Target, cell division protein DivIVA from Brevibacillus: MSKKYFSLDEANQYIPFLEKELLFLRDQKREISEKYHRLQIVKSHVDHIGINDFADHEVFELECQIEFLHMEYSMHAEAIERHGMKVKEIELGLVDFPAILDGVEVYLCWKLGEGSVSHYHGMEEGFLGRRKIS

Starting design, a 93-residue minibinder: MSDMERLVLRKFKRMMEQALRSGFPAEFVIRALQMFRDVVETLAEVDGVENLSPSFKRFRSAIRRAVAASLANREQDAVNAQGRSLVALVDSF

Folding the sequences together gives this model.
């Protein structure tokens, strides 16, 4: 089952789940970025001065942590999309739900922080072109 | 076996072998075991335990036991034995 259409009520029921998961994904992405930056600094010192046991442990630890964070991120991101919704942008928390309104295929559109799903856009439009559901 | 299951096992083997070969202190080995146990549990939660491959189910049971054993006995040789046993299990798949 690869295609699902959401009712407005169904989409709204996912908001607590999405709030938790999107905040988690944002935090993970930022942590990956920070650890990768640290890794580049540590590797630069090793390459310049030579290898020592303390630096080797830190490189290994950072590489393990980065791999772990990437795997966790991927699993959670895939879980959201397996429900049939589409995460369009992580930092802003933009989510589209495939739906049919008045016989026309659209995306119900929600942004992290909005209390309910209250907008939609056409298949060829994006978040900036969304309209309020009357 | 799914692509994600293969990826988890491949990365586990690579990182565990590196830690064991390099002689990292038991605390690093334990942290790696805990990290991978958490990845395995996340995959079980996301995919559903019933949808995991038989080999991956065996690995999940084994790593849960290995973490528990390593926390109960943190001695270097004991922890290293847990890591080696899991690598051997992965190699048997």
């Amino acid at each position: 089952m690869s295609k699902k259409y959401f009712s407005l009520d169904e989409a709204n029921q996912y908001i607590p789940f999405l709030e938790k998961e999107l905040l988690f994904l944002r935090d993970q992405k930022r942590e990956i970025s920070e650890k990768y930056h640290r890794l580049q600094i540590v590797k630069s010192h090793v390459d310049h001065i030579g290898i020592n046991d303390f630096a080797d442990h830190e490189v290994f630890e950072l590489e393990c942590q980065i791999e772990f964070l990437h795997m966790e991120y991927s699993m959670h991101a895939e879980a959201i999309e397996r429900h049939g919704m589409k995460v369009k942008e992580i930092e802003l928390g933009l989510v589209d739900f495939p739906a049919i309104l008045d016989g026309v295929e659209v995306y119900l559109c929600w942004k992290l922080g909005e209390g309910s799903v209250s907008h939609y856009h056409g298949m060829e439009e994006g978040f900036l072109g969304r309209r309020k559901i009357s | 076996m799914s692509d994600m299951e293969r990826l988890v096992l491949r990365k586990f083997k690579r990182m565990m072998e590196q830690a064991l070969r390099s002689g990292f202190p038991a605390e690093f080995v334990i942290r790696a075991l805990q990290m991978f146990r958490d990845v395995v549990e996340t995959l079980a939660e996301v995919d559903g335990v019933e949808n995991l491959s038989p080999s991956f189910k065996r690995f999940r049971s084994a790593i849960r036991r290995a973490v528990a054993a390593s926390l109960a006995n943190r001695e270097q040789d004991a922890v290293n034995a847990q890591g080696r046993s899991l690598v051997a299990l992965v190699d048997s798949f």

The site is a helical face of the target, where hydrophobic Phe60, Cys64, Phe68, Met71 and Met75 run among acidic Asp56, Glu61, Glu63, Glu67 and Glu72, with His57 near one end and Arg82 at the other. The binder covers it with helices 1 and 2 and their connecting loop.

Binding has not been measured, and all structures and outcomes here are computed. Each trial mutates the working design, the best so far, and is compared with it.

## Trial 1

Problem: Is p.Phe24Trp/p.Val46Met predicted to weaken binding?

Solution: Yes, greatly. In the working design, loop residue Phe24 rests against target His57 and Phe60, while Val46 in helix 2 makes a backbone hydrogen bond to target Arg82. The variant cannot be placed reliably. Both side chains grow and may crowd the interface, but their effects are not separable here.

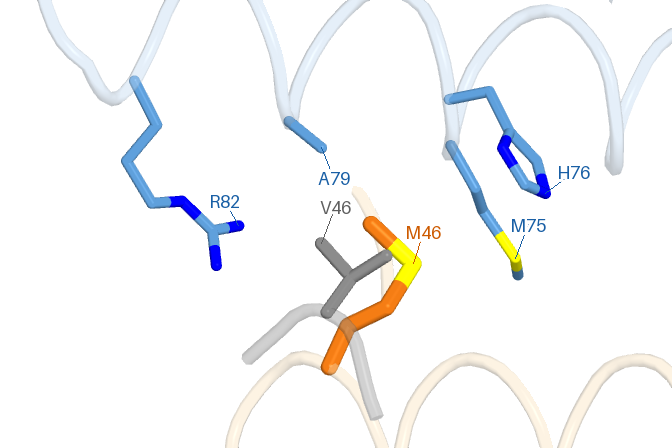
Close-up of p.Val46Met, with the old side chain gray, the new one orange, and target Met75, His76, Ala79 and Arg82 blue. Each close-up shows one of several predicted models, with close polar atoms joined by dashes; the text counts only contacts that most of the models share.

## Trial 2

Problem: Classify the predicted effect of p.Val46Trp on affinity: enhancing, neutral or detrimental?

Solution: Strongly detrimental. Valine allows the backbone bond to target Arg82, whereas tryptophan yields no dependable bound structure. This end of helix 2 probably lacks room for so large a ring.

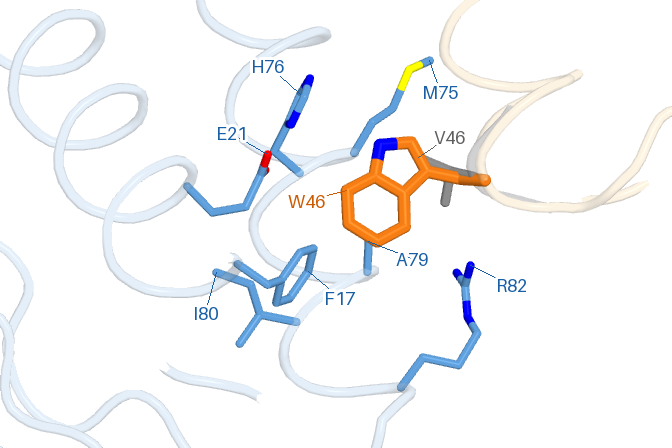
The p.Val46Trp variant laid onto the earlier design's pose, near target Met75, His76, Ala79, Ile80 and Arg82.

## Trial 3

Problem: What is the expected binding outcome of p.Phe24Tyr?

Solution: Probably improved binding, and the variant becomes the working design. The ring keeps its contacts with target His57 and Phe60, and the added hydroxyl likely explains the gain by hydrogen bonding to target Asp56. Elsewhere, binder Val46 meets target His76, while binder Phe28 leaves target Glu61.

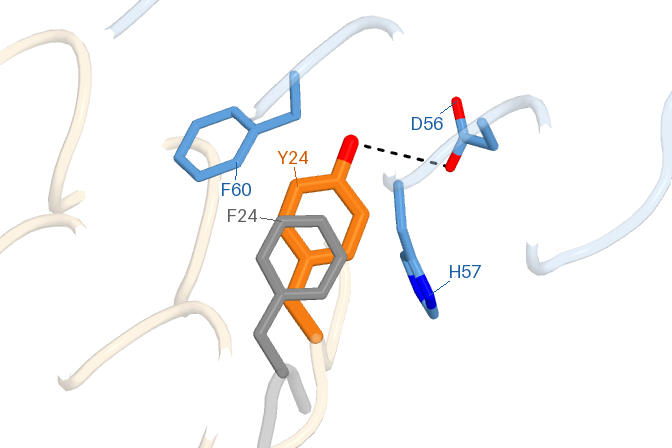
Mutation p.Phe24Tyr beside target Asp56, His57 and Phe60.

## Trial 4

Problem: Does p.Tyr24Trp weaken or strengthen the modelled association?

Solution: It weakens it sharply, so tyrosine stays. Tyr24 bonds to target Asp56 and lies against His57 and Phe60, but tryptophan leaves the binder's placement uncertain. The loop appears to suit a single ring better than a bulkier indole with no hydroxyl.

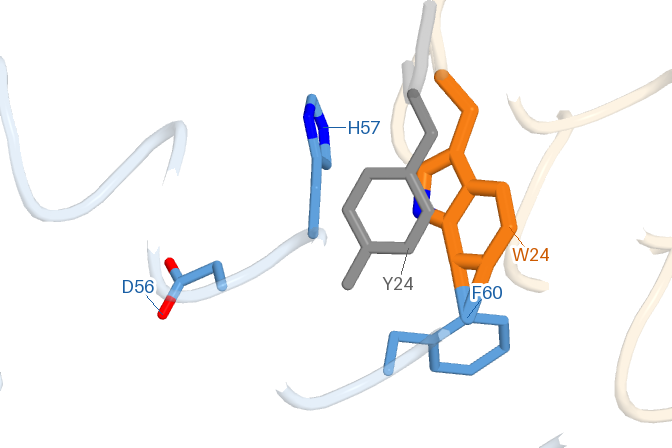
Mutation p.Tyr24Trp beside target Asp56, His57 and Phe60.

## Trial 5

Problem: Does p.Thr42Val weaken predicted binding?

Solution: No, binding looks unaffected, and threonine stays. Valine gives up this helix 2 position's hydrogen bond to target Glu72 but still nestles against Glu72 and Met75. The shared branched shape seems to matter more than the hydroxyl.

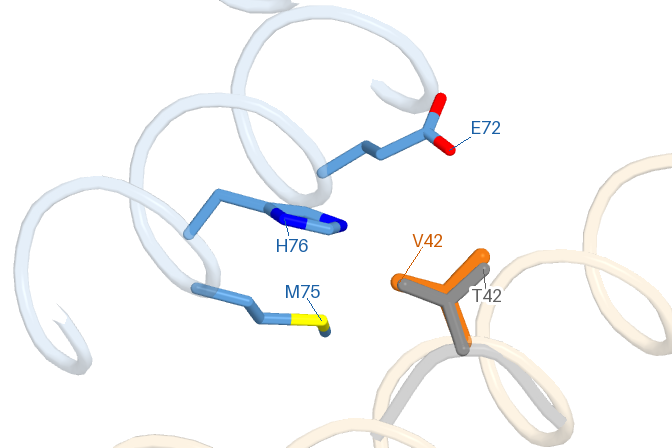
Mutation p.Thr42Val with target Glu72, Met75 and His76.

## Trial 6

Problem: Is p.Asp38Gly enhancing, neutral or detrimental to computed affinity?

Solution: Neutral, and it is not adopted. Asp38 in helix 2 leans on target Phe68, whereas glycine only grazes target Glu72. A carboxylate is a poor partner for an aromatic ring, so the lost contact may be worth little.

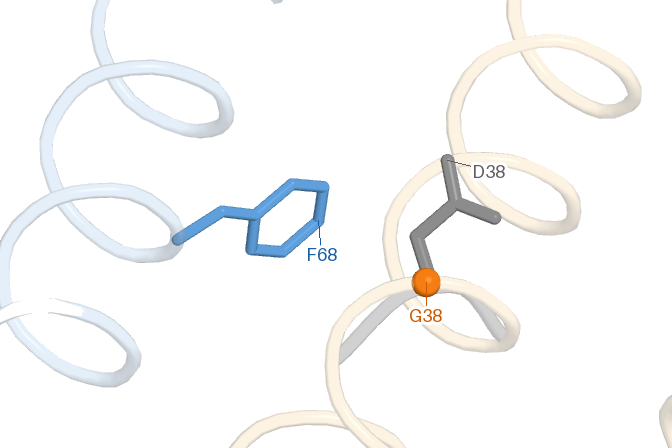
Mutation p.Asp38Gly next to target Phe68.

## Trial 7

Problem: What binding outcome is expected from p.Leu43Phe?

Solution: Probably diminished binding, so leucine remains. Both side chains reach from helix 2 to target Met75, yet binder Gln18 loses target Phe60 and binder Tyr24 loses its bond to target Asp56. The larger ring may shift the binder enough to disturb the far end of the interface.

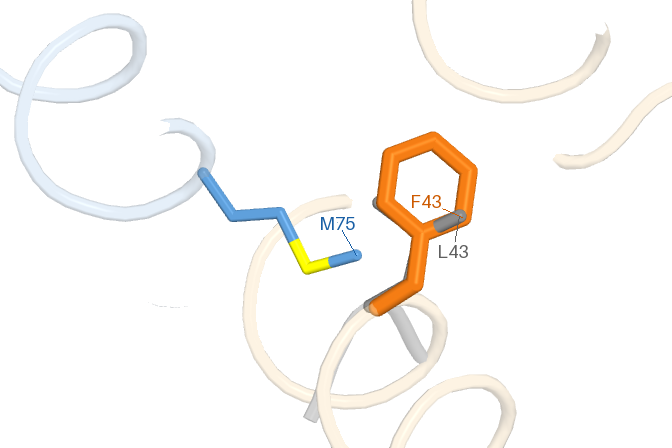
Mutation p.Leu43Phe next to target Met75.

## Trial 8

Problem: Does p.Lys11Ile weaken or strengthen the predicted association?

Solution: It does neither, and lysine is retained. Isoleucine preserves this helix 1 position's packing against target Glu67 and Met71 but cannot form the salt bridge to Glu67. That bridge seems dispensable, perhaps because binder Arg14 also pairs with the same glutamate.

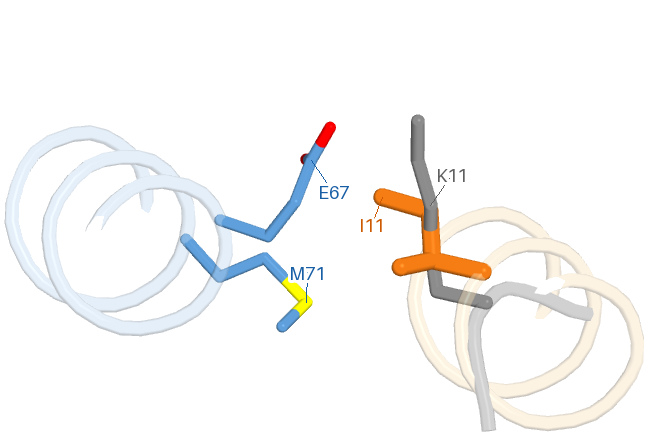
Mutation p.Lys11Ile with target Glu67 and Met71.

## Trial 9

Problem: Is p.Arg31Glu expected to weaken binding?

Solution: Yes, and arginine stays. Arg31 in helix 2 forms a salt bridge with target Glu61. Glutamate still touches that residue but brings two negative charges together, a likely source of repulsion. The bond from binder Tyr24 to target Asp56 also disappears.

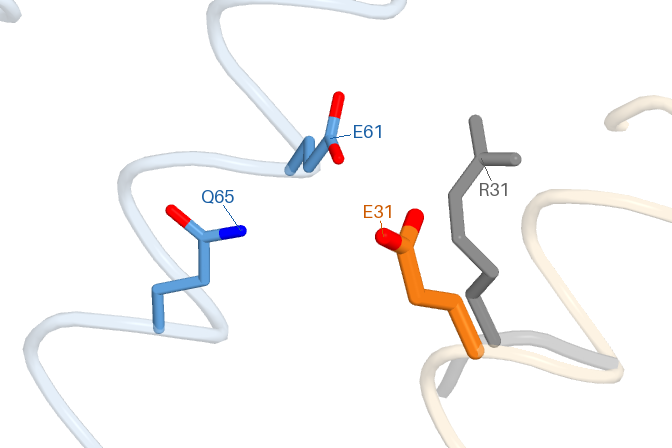
Mutation p.Arg31Glu with target Glu61 and Gln65.

## Trial 10

Problem: Classify the modelled effect of p.Met4Phe/p.Thr42Ser on affinity: enhancing, neutral or detrimental?

Solution: Detrimental, and neither mutation is kept. Met4 in helix 1 contacts target Ser74 and Met75, while binder Thr42 touches that methionine and bonds to target Glu72. The variant has no trustworthy placement to compare. A rigid ring at position 4, a lost methyl at 42, or both could spoil the fit.

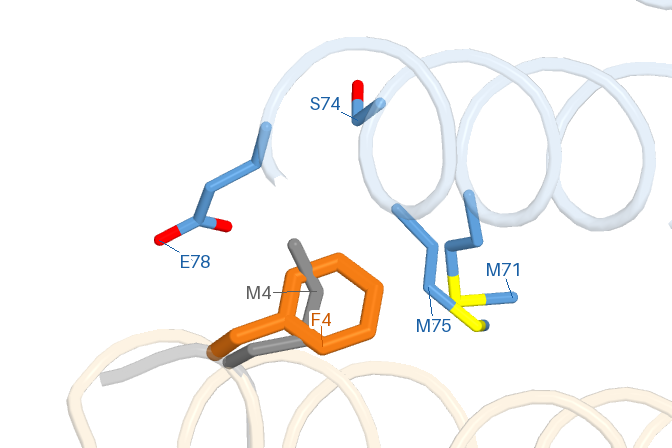
Mutation p.Met4Phe near target Met71, Ser74, Met75 and Glu78.

## Trial 11

Problem: What is the expected binding outcome of p.Met15Arg?

Solution: Probably much improved binding, and Arg15 joins Tyr24 in the working design. Met15 in helix 1 lies against target Glu63, Cys64 and Glu67. Arginine keeps these contacts, reaches target Phe60 and forms salt bridges with both glutamates. Its long chain apparently replaces methionine's packing while its charge complements the acidic surroundings.

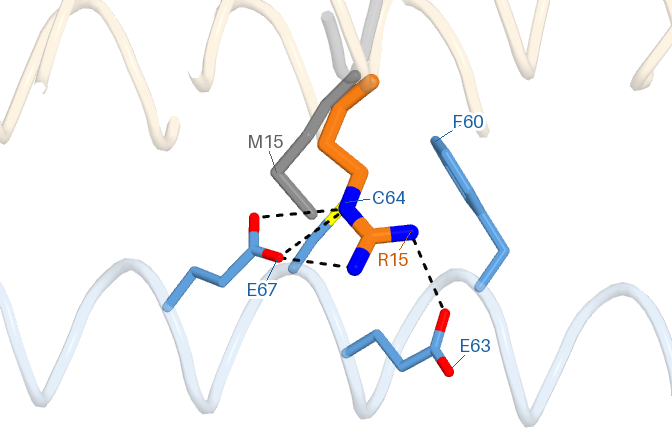
Mutation p.Met15Arg among target Phe60, Glu63, Cys64 and Glu67.

## Trial 12

Problem: Does p.Gln18Tyr weaken or strengthen the computed association?

Solution: It weakens it, so glutamine remains. Both residues contact target Phe60 from helix 1, and tyrosine even adds a hydrogen bond to target Asp56. The contacts do not explain the decline, a reminder that an extra bond guarantees no gain.

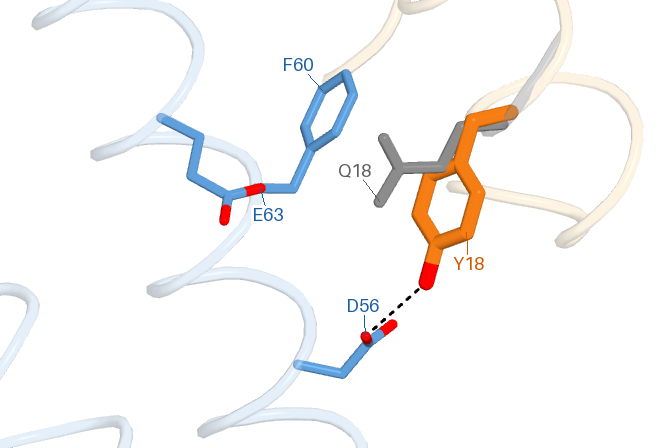
Mutation p.Gln18Tyr with target Asp56, Phe60 and Glu63.

## Trial 13

Problem: Does p.Met4Tyr weaken modelled binding?

Solution: Yes, it does, and it is set aside. Tyrosine touches target Ser74 and Met75 just as methionine does, so the contacts offer no explanation. Together with trial 10, this suggests that a flexible chain suits position 4 better than an aromatic ring.

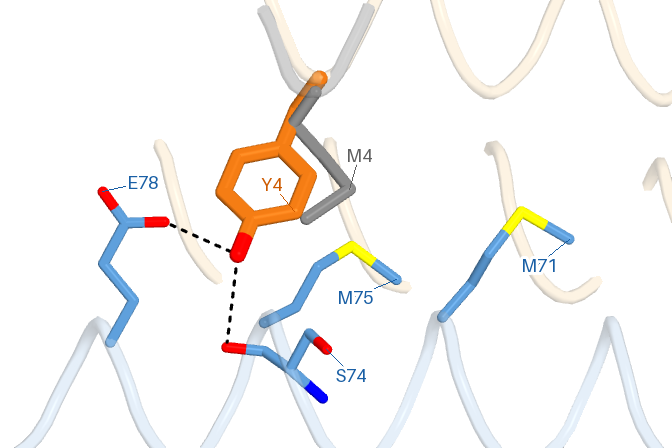
Mutation p.Met4Tyr near target Met71, Ser74, Met75 and Glu78.

## Trial 14

Problem: Is p.Ser22Lys/p.Met35Gly enhancing, neutral or detrimental to predicted affinity?

Solution: Enhancing, and both mutations enter the working design. Ser22 in helix 1 has no stable partner on the target, whereas lysine forms a salt bridge with target Asp56. Met35 in helix 2 sits against target Cys64 and Gln65, whereas glycine merely brushes target Phe68.

Other contacts rearrange. Binder Leu7 gains target Met71, binder Phe36 moves from target Met71 to Phe68, binder Val39 gains target Glu72, and binder Asp38 leaves target Phe68. The benefit could come from the new charge pair, the repacking or both.

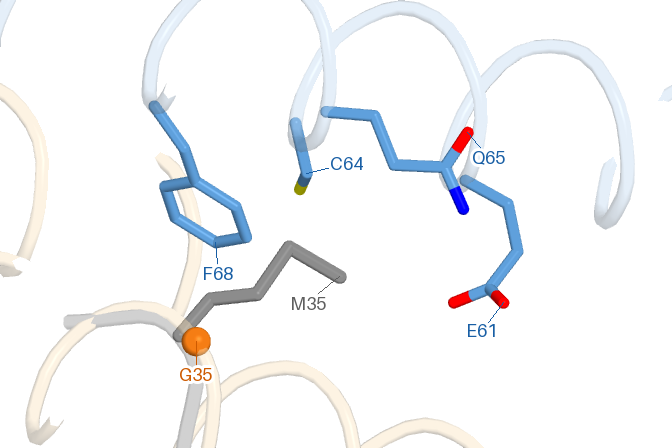
Mutation p.Met35Gly with target Glu61, Cys64, Gln65 and Phe68.

## Trial 15

Problem: What binding outcome is expected from p.Gln18Glu?

Solution: Probably unchanged binding, and glutamine stays. Glutamate has nearly the same shape and keeps the contact with target Phe60. Its charge lies close to target Glu63 without evident cost, possibly because binder Arg15 offsets the repulsion.

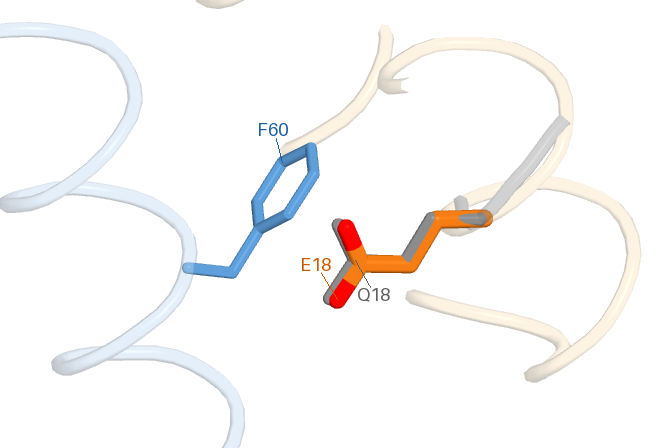
Mutation p.Gln18Glu next to target Phe60.

## Trial 16

Problem: Does p.Gly35Val weaken or strengthen the predicted association?

Solution: It weakens it, so glycine is retained. Where glycine hardly reaches target Phe68, valine presses on both Phe68 and Cys64. Binder Asp38 and Val46 gain contacts with target Phe68 and Met75, respectively, but binder Lys11, Phe28 and Phe36 lose their packing against target Glu67, Glu61 and Phe68. A branched side chain here may keep its neighbours from seating well.

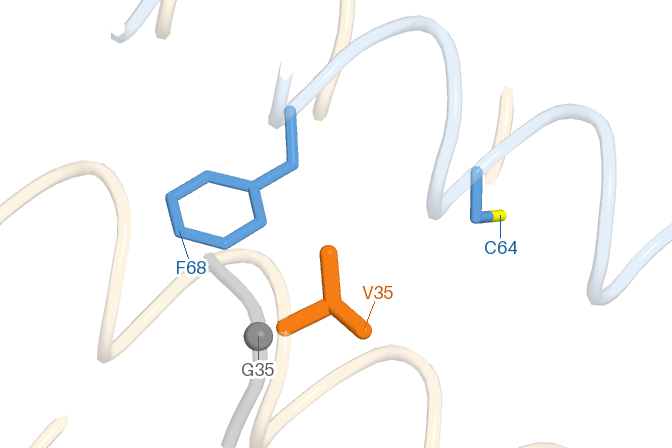
Mutation p.Gly35Val with target Cys64 and Phe68.

## Trial 17

Problem: Is p.Asp47Glu predicted to weaken binding?

Solution: No, binding looks unaffected, and aspartate stays. Either acid forms a salt bridge from helix 2 to target Arg82, so the pairing seems to tolerate a longer side chain.

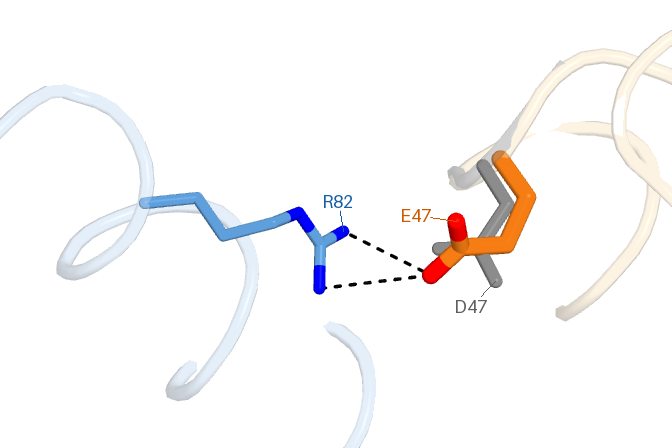
Mutation p.Asp47Glu next to target Arg82.

## What the predictions favor

The best design, p.Met15Arg/p.Ser22Lys/p.Phe24Tyr/p.Met35Gly, is predicted to bind far better than the start: MSDMERLVLRKFKRRMEQALRKGYPAEFVIRALQGFRDVVETLAEVDGVENLSPSFKRFRSAIRRAVAASLANREQDAVNAQGRSLVALVDSF

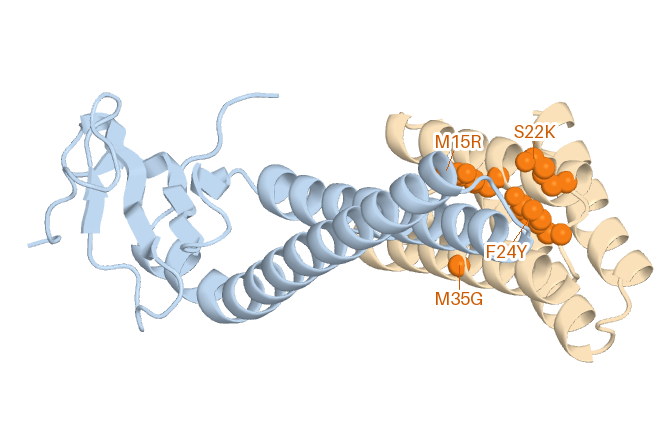
The whole final complex, with the target pale blue, the binder pale orange, and side chains that differ from the start as orange spheres.

The predictions favor hydrophobic packing bordered by positive charges that face the target's acids. Binder Met4, Leu7, Val8, Phe36, Val39 and Leu43 cover the patch formed by target Phe68, Met71 and Met75. Arginine at binder position 15, pairing with target Glu63 and Glu67, brings the largest gain. Tyrosine at 24 adds a bond to target Asp56 while covering His57 and Phe60, and arginine at 31 complements target Glu61. Lysine at 22 and glycine at 35 are favored as a pair.

Binder positions 11, 38, 42 and 47 tolerate the single mutations tried, and 18 accepts glutamate. The predictions disfavor tryptophan at 24 or 46, aromatic rings at 4, 18 or 43, an acid at 31, and valine in place of glycine at 35.